Student: A helical glutamate stands out at this site on the target, a KH domain-containing protein, because it hydrogen-bonds to the backbone of an antibody loop. The binder is an Fv, numbered sequentially along each chain.

The target is: MRNFDNDTLRVITAFENITGTEVRDCICSETIYFLVSPGKIAMTIGKNGNNIKTAEKMLGKPIKVFEWAEDERELIRNLIIRAQKIELKDDKAIVTINQEDRGAIIGREGYNIKIIRELLVRNSNVKELKIVP

The starting design is: VH: EVQLVQSGAEVKKPGSSVKVSCKASGGSITLSSISWVRQAPGQGLEWMGGIIPILGLINYAQKFQGRVTITADESTSTAYMELSSLRSEDTAVYYCARRAVLLQRPSDSWGQGTLVTVSS VL: NFMLTQPHSVSESPGKTVTISCTRSSGEINSGFVYWYQQRPGSAPTTVIYRGDKRPSGVPDRFSGSIDSSSNSASLTISGLKTEDEADYYCQSNDNSLGPWVFGGGTKLTVL

Predicted starting complex, target first:
């Protein structure tokens, strides 16, 4: 298990208590990003999003949930669900997206993609992630 | 793994209070769910209440609501259960039980038990 | 609010297999995790099964747990019975992590 600070451990504990799903990784920022165990994404969200809505209320922040995968290509697909093409060479990933999705994938001032890149690097052998266009 | 060591046996008079301690070693109680369970002579196990220190959450069994207080001191890795207004039927062995709260690192342990005898 | 019902006692010969049932009265057995505890006379309980079917480190693999949704029950199975398995066995479940914990009434296992 990754070493987390106590504030992150509290967030993970609360989330697992609400959703019943095992957390593999968590990055706490303005939005809380969870990486959950394989096969658990539907349970995490819950029927009509009830689990995730409850967790957002309890934790006081928006939540994004992604499914962990051991395979690097699959992990990238899970982190960037709307990716059109994923190219892996050595330790670099190039992900092709629609221009209309760029705003959501990059986020305000690159906020979302910075955290996605950190999750990818922390949970794989990938060292670099580039979004095209 | 985490070991739980409880305070020693006590003999109490009716109407008094008892406070039992449960010290964890080999791990912190911060990421633990600590429950208190009692067992009267020849009887089964009865849950009294529990605490999750990292969440700041406490719950008591309705039967003991108003008589039981459960606390934790994270700096000493010690949980406490205080039962007030003791009666003879409170004579039992009192156990603390720990569960790790993180699903990725499951572990469970029980304290050795603390005999509390309530007699005149 | 629910109850867990266990047989009061079971017995079996060394080397044989015994199964102890734990039936939930209301709500579904899968609503909470089921735990099994072993308690020898004069000793504290110890966990032999957690989360329905998992063994803690140090518990022999002849101990197994299972869940049967159709009968709304959990089972503890002990194969290759040894005289040291003679103990009281309790099932336990809780729908919320802060309880209440609900215990079964306990089953006395005798190994003859």
């Amino acid at each position: 298990m990754r070493n987390f600070d106590n504030d992150t451990l509290r967030v993970i504990t609360a989330f697992e208590n609400i959703t019943g799903t095992e957390v593999r990784d968590c990055i706490c920022s303005e939005t809380i990003y969870f990486l959950v165990s394989p096969g658990k994404i539907a349970m995490t969200i819950g029927k009509n999003g009830n689990n995730i809505k409850t967790a957002e209320k309890m934790l006081g922040k928006p939540i994004k949930v992604f499914e962990w995968a051991e395979d690097e290509r699959e992990l990238i697909r899970n982190l960037i669900i709307r990716a059109q093409k994923i190219e892996l060479k050595d330790d670099k990933a190039i992900v092709t997206i629609n221009q209309e999705d760029r705003g959501a994938i990059i986020g305000r001032e690159g906020y979302n993609i910075k955290i996605i890149r950190e999750l990818l690097v922390r949970n794989s052998n990938v060292k670099e992630l580039k979004i095209v266009p | 793994e985490v070991q739980l060591v409880q305070s020693g046996a006590e003999v109490k008079k009716p109407g008094s209070s008892v406070k039992v301690s449960c010290k964890a070693s080999g791990g912190s109680i911060t990421l633990s769910s600590i429950s208190w369970v009692r067992q009267a002579p020849g009887q089964g196990l009865e849950w009294m209440g529990g605490i999750i220190p990292i969440l700041g959450l406490i719950n008591y069994a309705q039967k003991f609501q108003g008589r039981v207080t459960i606390t934790a001191d994270e700096s000493t890795s010690t949980a406490y259960m205080e039962l007030s207004s003791l009666r003879s039927e409170d004579t039992a062995v009192y156990y603390c039980a720990r569960r790790a709260v993180l699903l990725q690192r499951p572990s469970d342990s029980w304290g050795q038990g603390t005999l509390v005898t309530v007699s005149s | 609010n629910f109850m867990l019902t266990q047989p009061h006692s079971v017995s079996e010969s060394p080397g044989k297999t015994v199964t102890i049932s734990c039936t939930r009265s209301s709500g579904e057995i899968n609503s909470g995790f089921v735990y099994w505890y072993q308690q020898r006379p004069g000793s504290a309980p110890t966990t032999v099964i957690y989360r329905g079917d998992k063994r803690p480190s140090g518990v022999p693999d002849r101990f197994s747990g299972s869940i049967d949704s159709s009968s709304n029950s959990a089972s503890l199975t002990i194969s290759g019975l040894k005289t040291e398995d003679e103990a009281d066995y309790y099932c336990q479940s809780n729908d919320n992590s802060l309880g209440p914990w609900v215990f079964g009434g306990g089953t006395k296992l005798t190994v003859l």

Tutor: All the structures, and every verdict on whether binding rises, falls or holds, are computed rather than measured. I call binder residues heavy or light, and the others belong to the target. Each trial is compared with the current lead.

Student: Should heavy L103I be avoided?

Tutor: Yes, predicted binding drops. Heavy L103, in CDR-H3, makes that backbone hydrogen bond to target E16 and rests against E16, T21 and E22. With isoleucine, no reliable bound arrangement emerges. Both side chains are hydrophobic, so branching next to the backbone may spoil the fit.

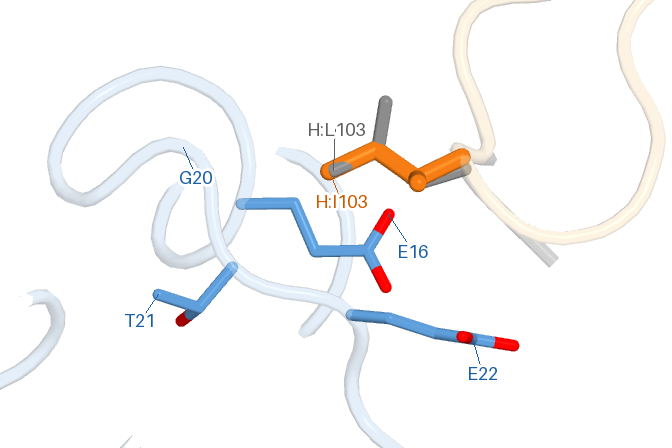
Heavy L103I is shown with the old side chain gray, the new one orange, and target E16, G20, T21 and E22 blue. Here and below, any dashes link polar atoms that lie close in one sampled model; the text counts only contacts that most of the models share.

Student: Can you tell me how binding shifts, if at all, with heavy L31Y?

Tutor: It is predicted to shift downward. Heavy L31 in CDR-H1 meets target L9, leucine against leucine. The tyrosine variant's placement is uncertain, but its ring may be too bulky for that spot.

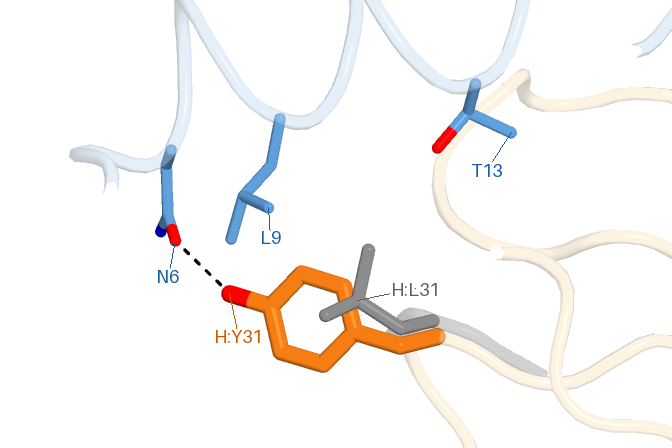
Heavy L31Y is shown with target N6, L9 and T13.

Student: Is heavy T30L worth synthesizing if I want tighter binding?

Tutor: Likely yes: it is predicted to bind better and becomes the current lead. Heavy T30 in CDR-H1 has no consistent target contact, while leucine just grazes target N6. Its longer reach may help, though so faint a contact hardly explains the gain.

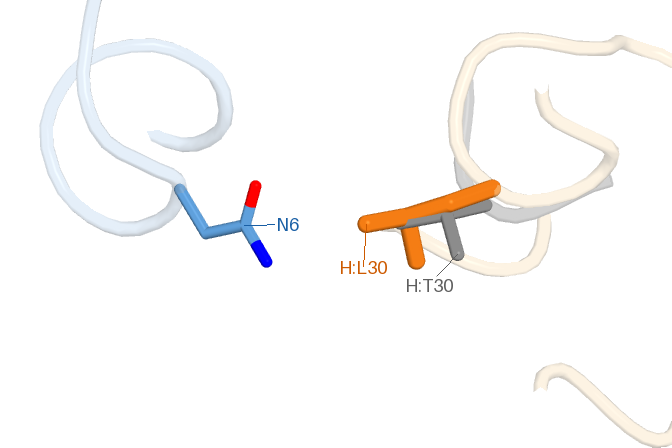
Heavy T30L is shown with target N6.

Student: Does heavy L102H make this a better binder?

Tutor: No, a far worse one in the predictions. Heavy L102 in CDR-H3 lies against target M1 and I12, both nonpolar. The histidine variant has no dependable placement, perhaps because a polar ring suits that greasy patch poorly.

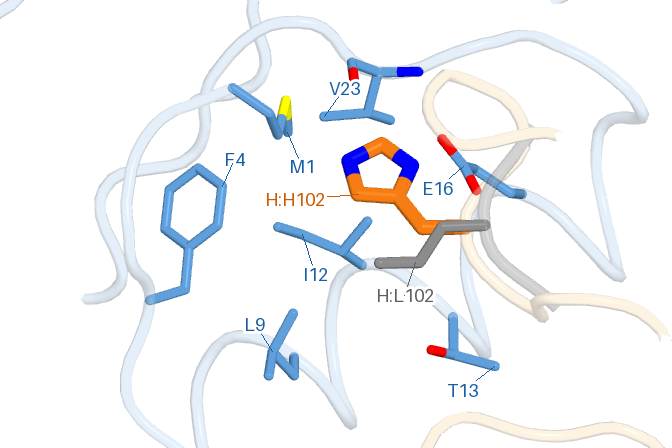
Heavy L102H is shown with target residues including M1, F4, L9 and I12.

Student: Is heavy L102V worse at binding than the current lead?

Tutor: Yes, it is predicted to be worse, though less severely than histidine. Its bound position is also unclear. Valine keeps the hydrophobic character but may be too short to reach target M1 and I12 as leucine does.

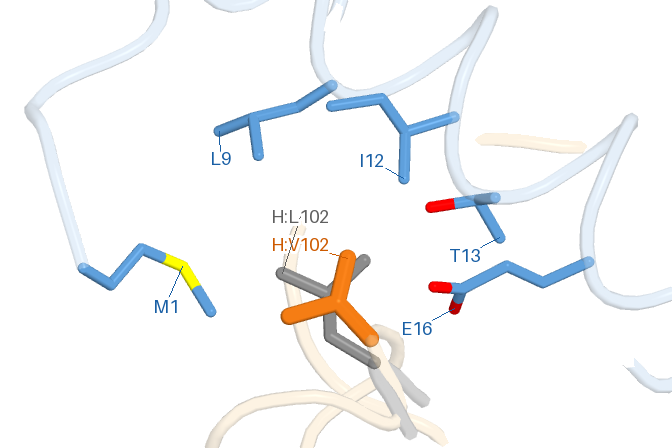
Heavy L102V is shown with target M1, L9, I12, T13 and E16.

Student: Heavy I54D: good idea or bad idea for binding?

Tutor: Bad idea; computed binding drops sharply. Heavy I54 in CDR-H2 sits against L9, R10 and T13 on the target helix. Aspartate gives no convincing complex. Although target R10 is positive, burying a charge and losing nonpolar surface probably outweigh any attraction.

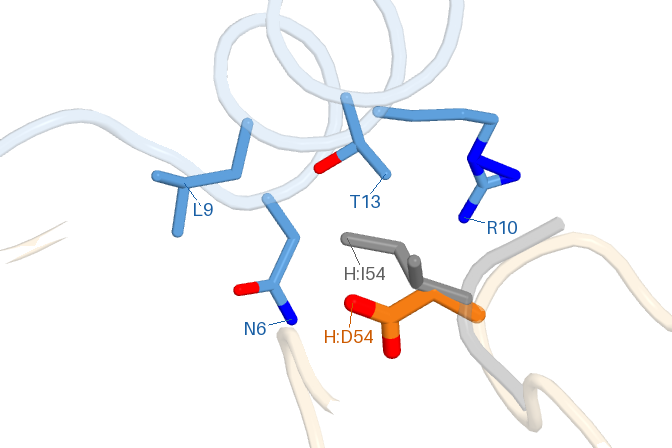
Heavy I54D is laid onto the earlier design's pose, with target N6, L9, R10 and T13.

Student: Should I steer clear of heavy L103D?

Tutor: Yes, binding is expected to fall steeply. Leucine's fit against target E16, T21 and E22 gives way to an unresolved interface. A negative side chain near those glutamates would plausibly be repelled.

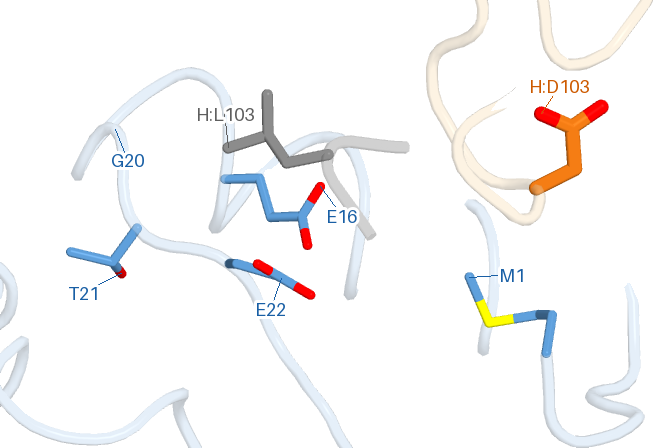
Heavy L103D is laid onto the earlier design's pose, with target E16, G20, T21 and E22.

Student: How does binding shift, if at all, with heavy L103N?

Tutor: Far downward, by prediction, and again the binder cannot be placed with confidence. Asparagine is neutral, so repulsion cannot be the whole story at this position. Taken with isoleucine and aspartate, it suggests that the surface around target E16 and T21 favors both leucine's hydrophobicity and its shape.

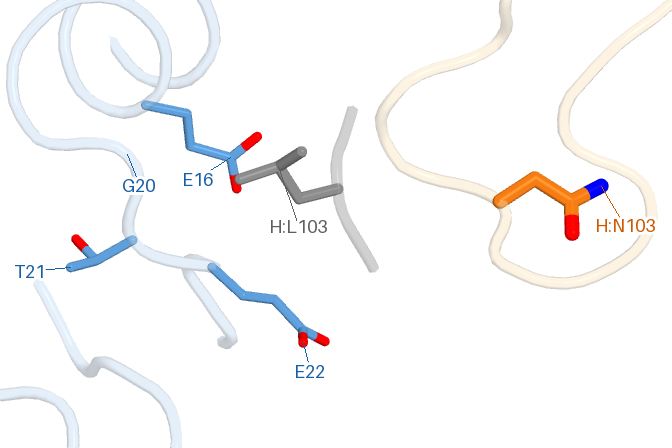
Heavy L103N is laid onto the earlier design's pose, with target E16, G20, T21 and E22.

Student: Is heavy Q104R + light S97G worth making for tighter binding?

Tutor: Likely yes: predicted binding improves greatly, and both mutations join heavy T30L in the current lead. Heavy Q104 in CDR-H3 touches target M1 and E22. Arginine stays against E22 and forms a salt bridge with it, though it also comes near the like charge of target R24. In CDR-L3, light S97 hydrogen-bonds to target N17, whereas glycine only brushes it.

Elsewhere, heavy L55 gains contact with target R10, and heavy L103 and light F33 with target G20. The charge pair may help, or glycine may let the loops settle closer, but neither mutation is tried alone, so neither can take the credit.

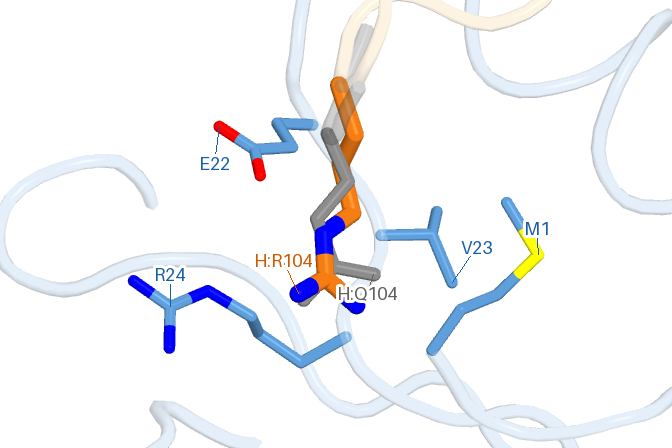
Heavy Q104R is shown with target M1, E22, V23 and R24.

Student: Does heavy A100G make it a better binder?

Tutor: No, predicted binding is about the same, so alanine stays. Neither residue at this CDR-H3 position keeps hold of the target, which may be why the methyl group matters little. Heavy L102 picks up contact with target L9, without evident benefit.

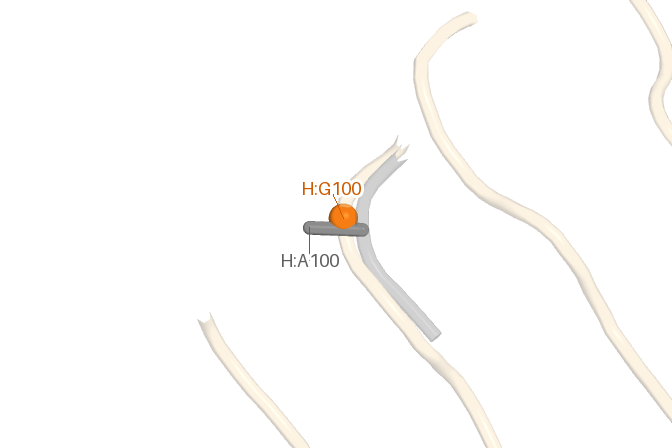
Heavy A100G is shown with no target residue close enough to draw.

Student: Is heavy R105D worse at binding than the current lead?

Tutor: No, it is predicted to be better, and it is carried forward. Heavy R105 in CDR-H3 leans on target M1, while aspartate makes no lasting target contact. The gains lie elsewhere: heavy R104 reaches target M1 and is no longer close to R24, light E28 forms a salt bridge with target K47, and light N96 meets target I18. Replacing one of the adjacent arginines with an acid may ease repulsion and let the Fv sit differently.

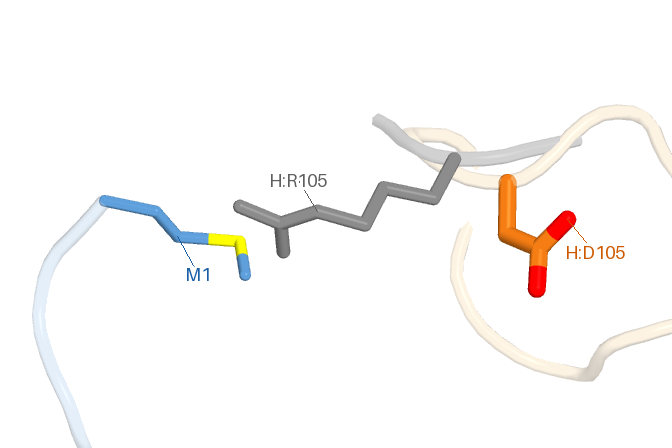
Heavy R105D is shown with target M1.

Student: And heavy R104I, good idea or bad?

Tutor: Bad idea; modelled binding falls a long way. In the current lead, heavy R104 rests on target M1, and its salt bridge to E22 is no longer evident. Isoleucine leaves the complex poorly defined. That contact alone doesn't explain so large a loss, but a long, flexible, polar side chain may suit this position better than a branched, greasy one.

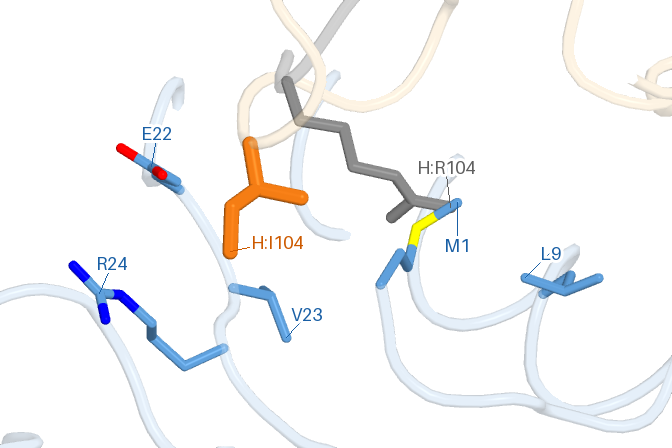
Heavy R104I is shown with target M1, L9, E22, V23 and R24.

Student: Should light L98F be avoided?

Tutor: Yes, predicted binding declines. Light L98 in CDR-L3 nestles against target N17, I18 and M58. Phenylalanine keeps those and adds A14, while heavy L102 gains contact with target I12. However, light E28 loses its salt bridge to target K47, and light N96 leaves target I18. The larger ring may nudge the light chain out of position.

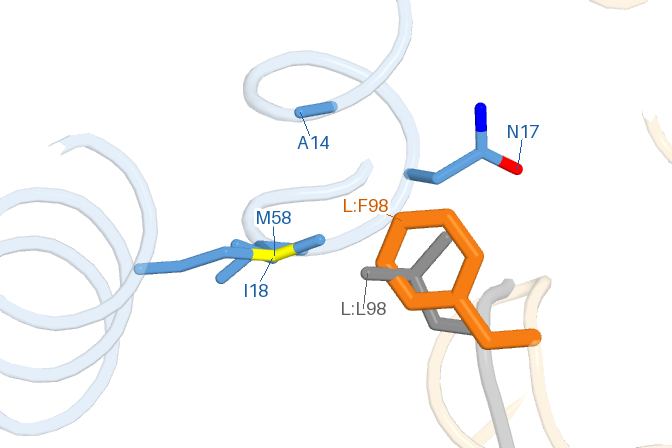
Light L98F is shown with target A14, N17, I18 and M58.

Student: Which way does binding move, if at all, with heavy I54H?

Tutor: Sharply downward, in the predictions. Heavy I54 covers target L9, R10 and T13, and its backbone now hydrogen-bonds to R10. With histidine, no trustworthy arrangement appears. As with aspartate, a polar side chain seems a poor substitute against this face of the helix.

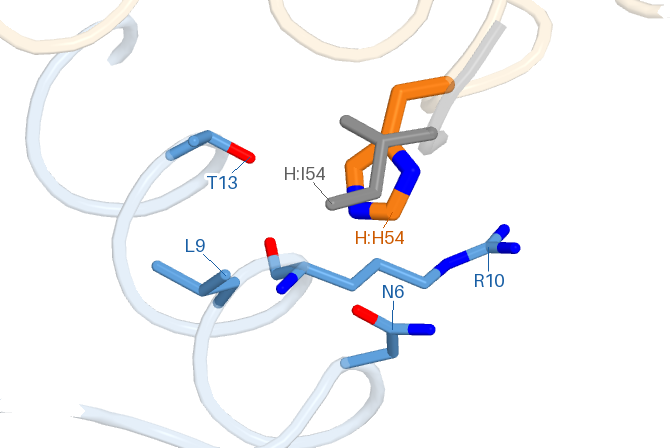
Heavy I54H is shown with target N6, L9, R10 and T13.

Student: Which design comes out best overall?

Tutor: The one carrying heavy T30L + heavy Q104R + heavy R105D + light S97G. It is predicted to bind far better than the start, and its interface is modelled with confidence.

Its sequence is: VH: EVQLVQSGAEVKKPGSSVKVSCKASGGSILLSSISWVRQAPGQGLEWMGGIIPILGLINYAQKFQGRVTITADESTSTAYMELSSLRSEDTAVYYCARRAVLLRDPSDSWGQGTLVTVSS VL: NFMLTQPHSVSESPGKTVTISCTRSSGEINSGFVYWYQQRPGSAPTTVIYRGDKRPSGVPDRFSGSIDSSSNSASLTISGLKTEDEADYYCQSNDNGLGPWVFGGGTKLTVL

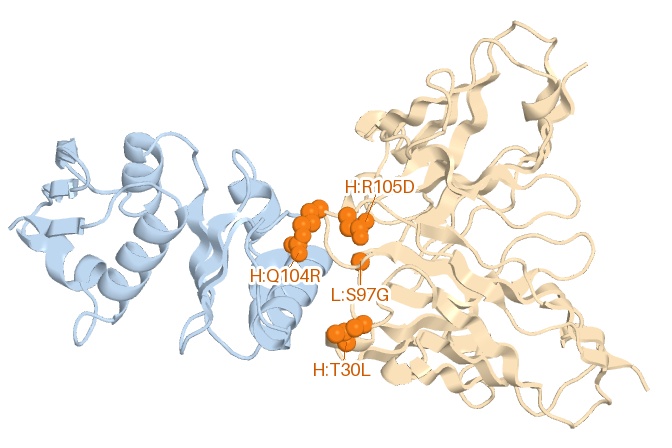
The final complex is shown with the target pale blue, the binder pale orange, and side chains that differ from the start as orange spheres.

Student: So what does this target want from a binder?

Tutor: The predictions favor aliphatic side chains along its helix and the adjoining loop. Heavy I54, L55 and V101 together cover target L9, R10, T13 and A14. Heavy L103 fits against target E16 and G20 through E22, and light L98 against target N17, I18 and M58. The binder's backbone supplies hydrogen bonds to target R10, E16 and N17. Leucine is also preferred among the residues tried at heavy 30, 31 and 102, although none is a clear contact in the final model.

Around that core, the predictions favor arginine at heavy 104 together with glycine at light 97, aspartate at heavy 105, and an arrangement that pairs light E28 with target K47. They argue against polar or charged replacements at heavy 54, 102 and 103, against branching next to the backbone at heavy 102 through 104, and against aromatic bulk at heavy 31 and light 98.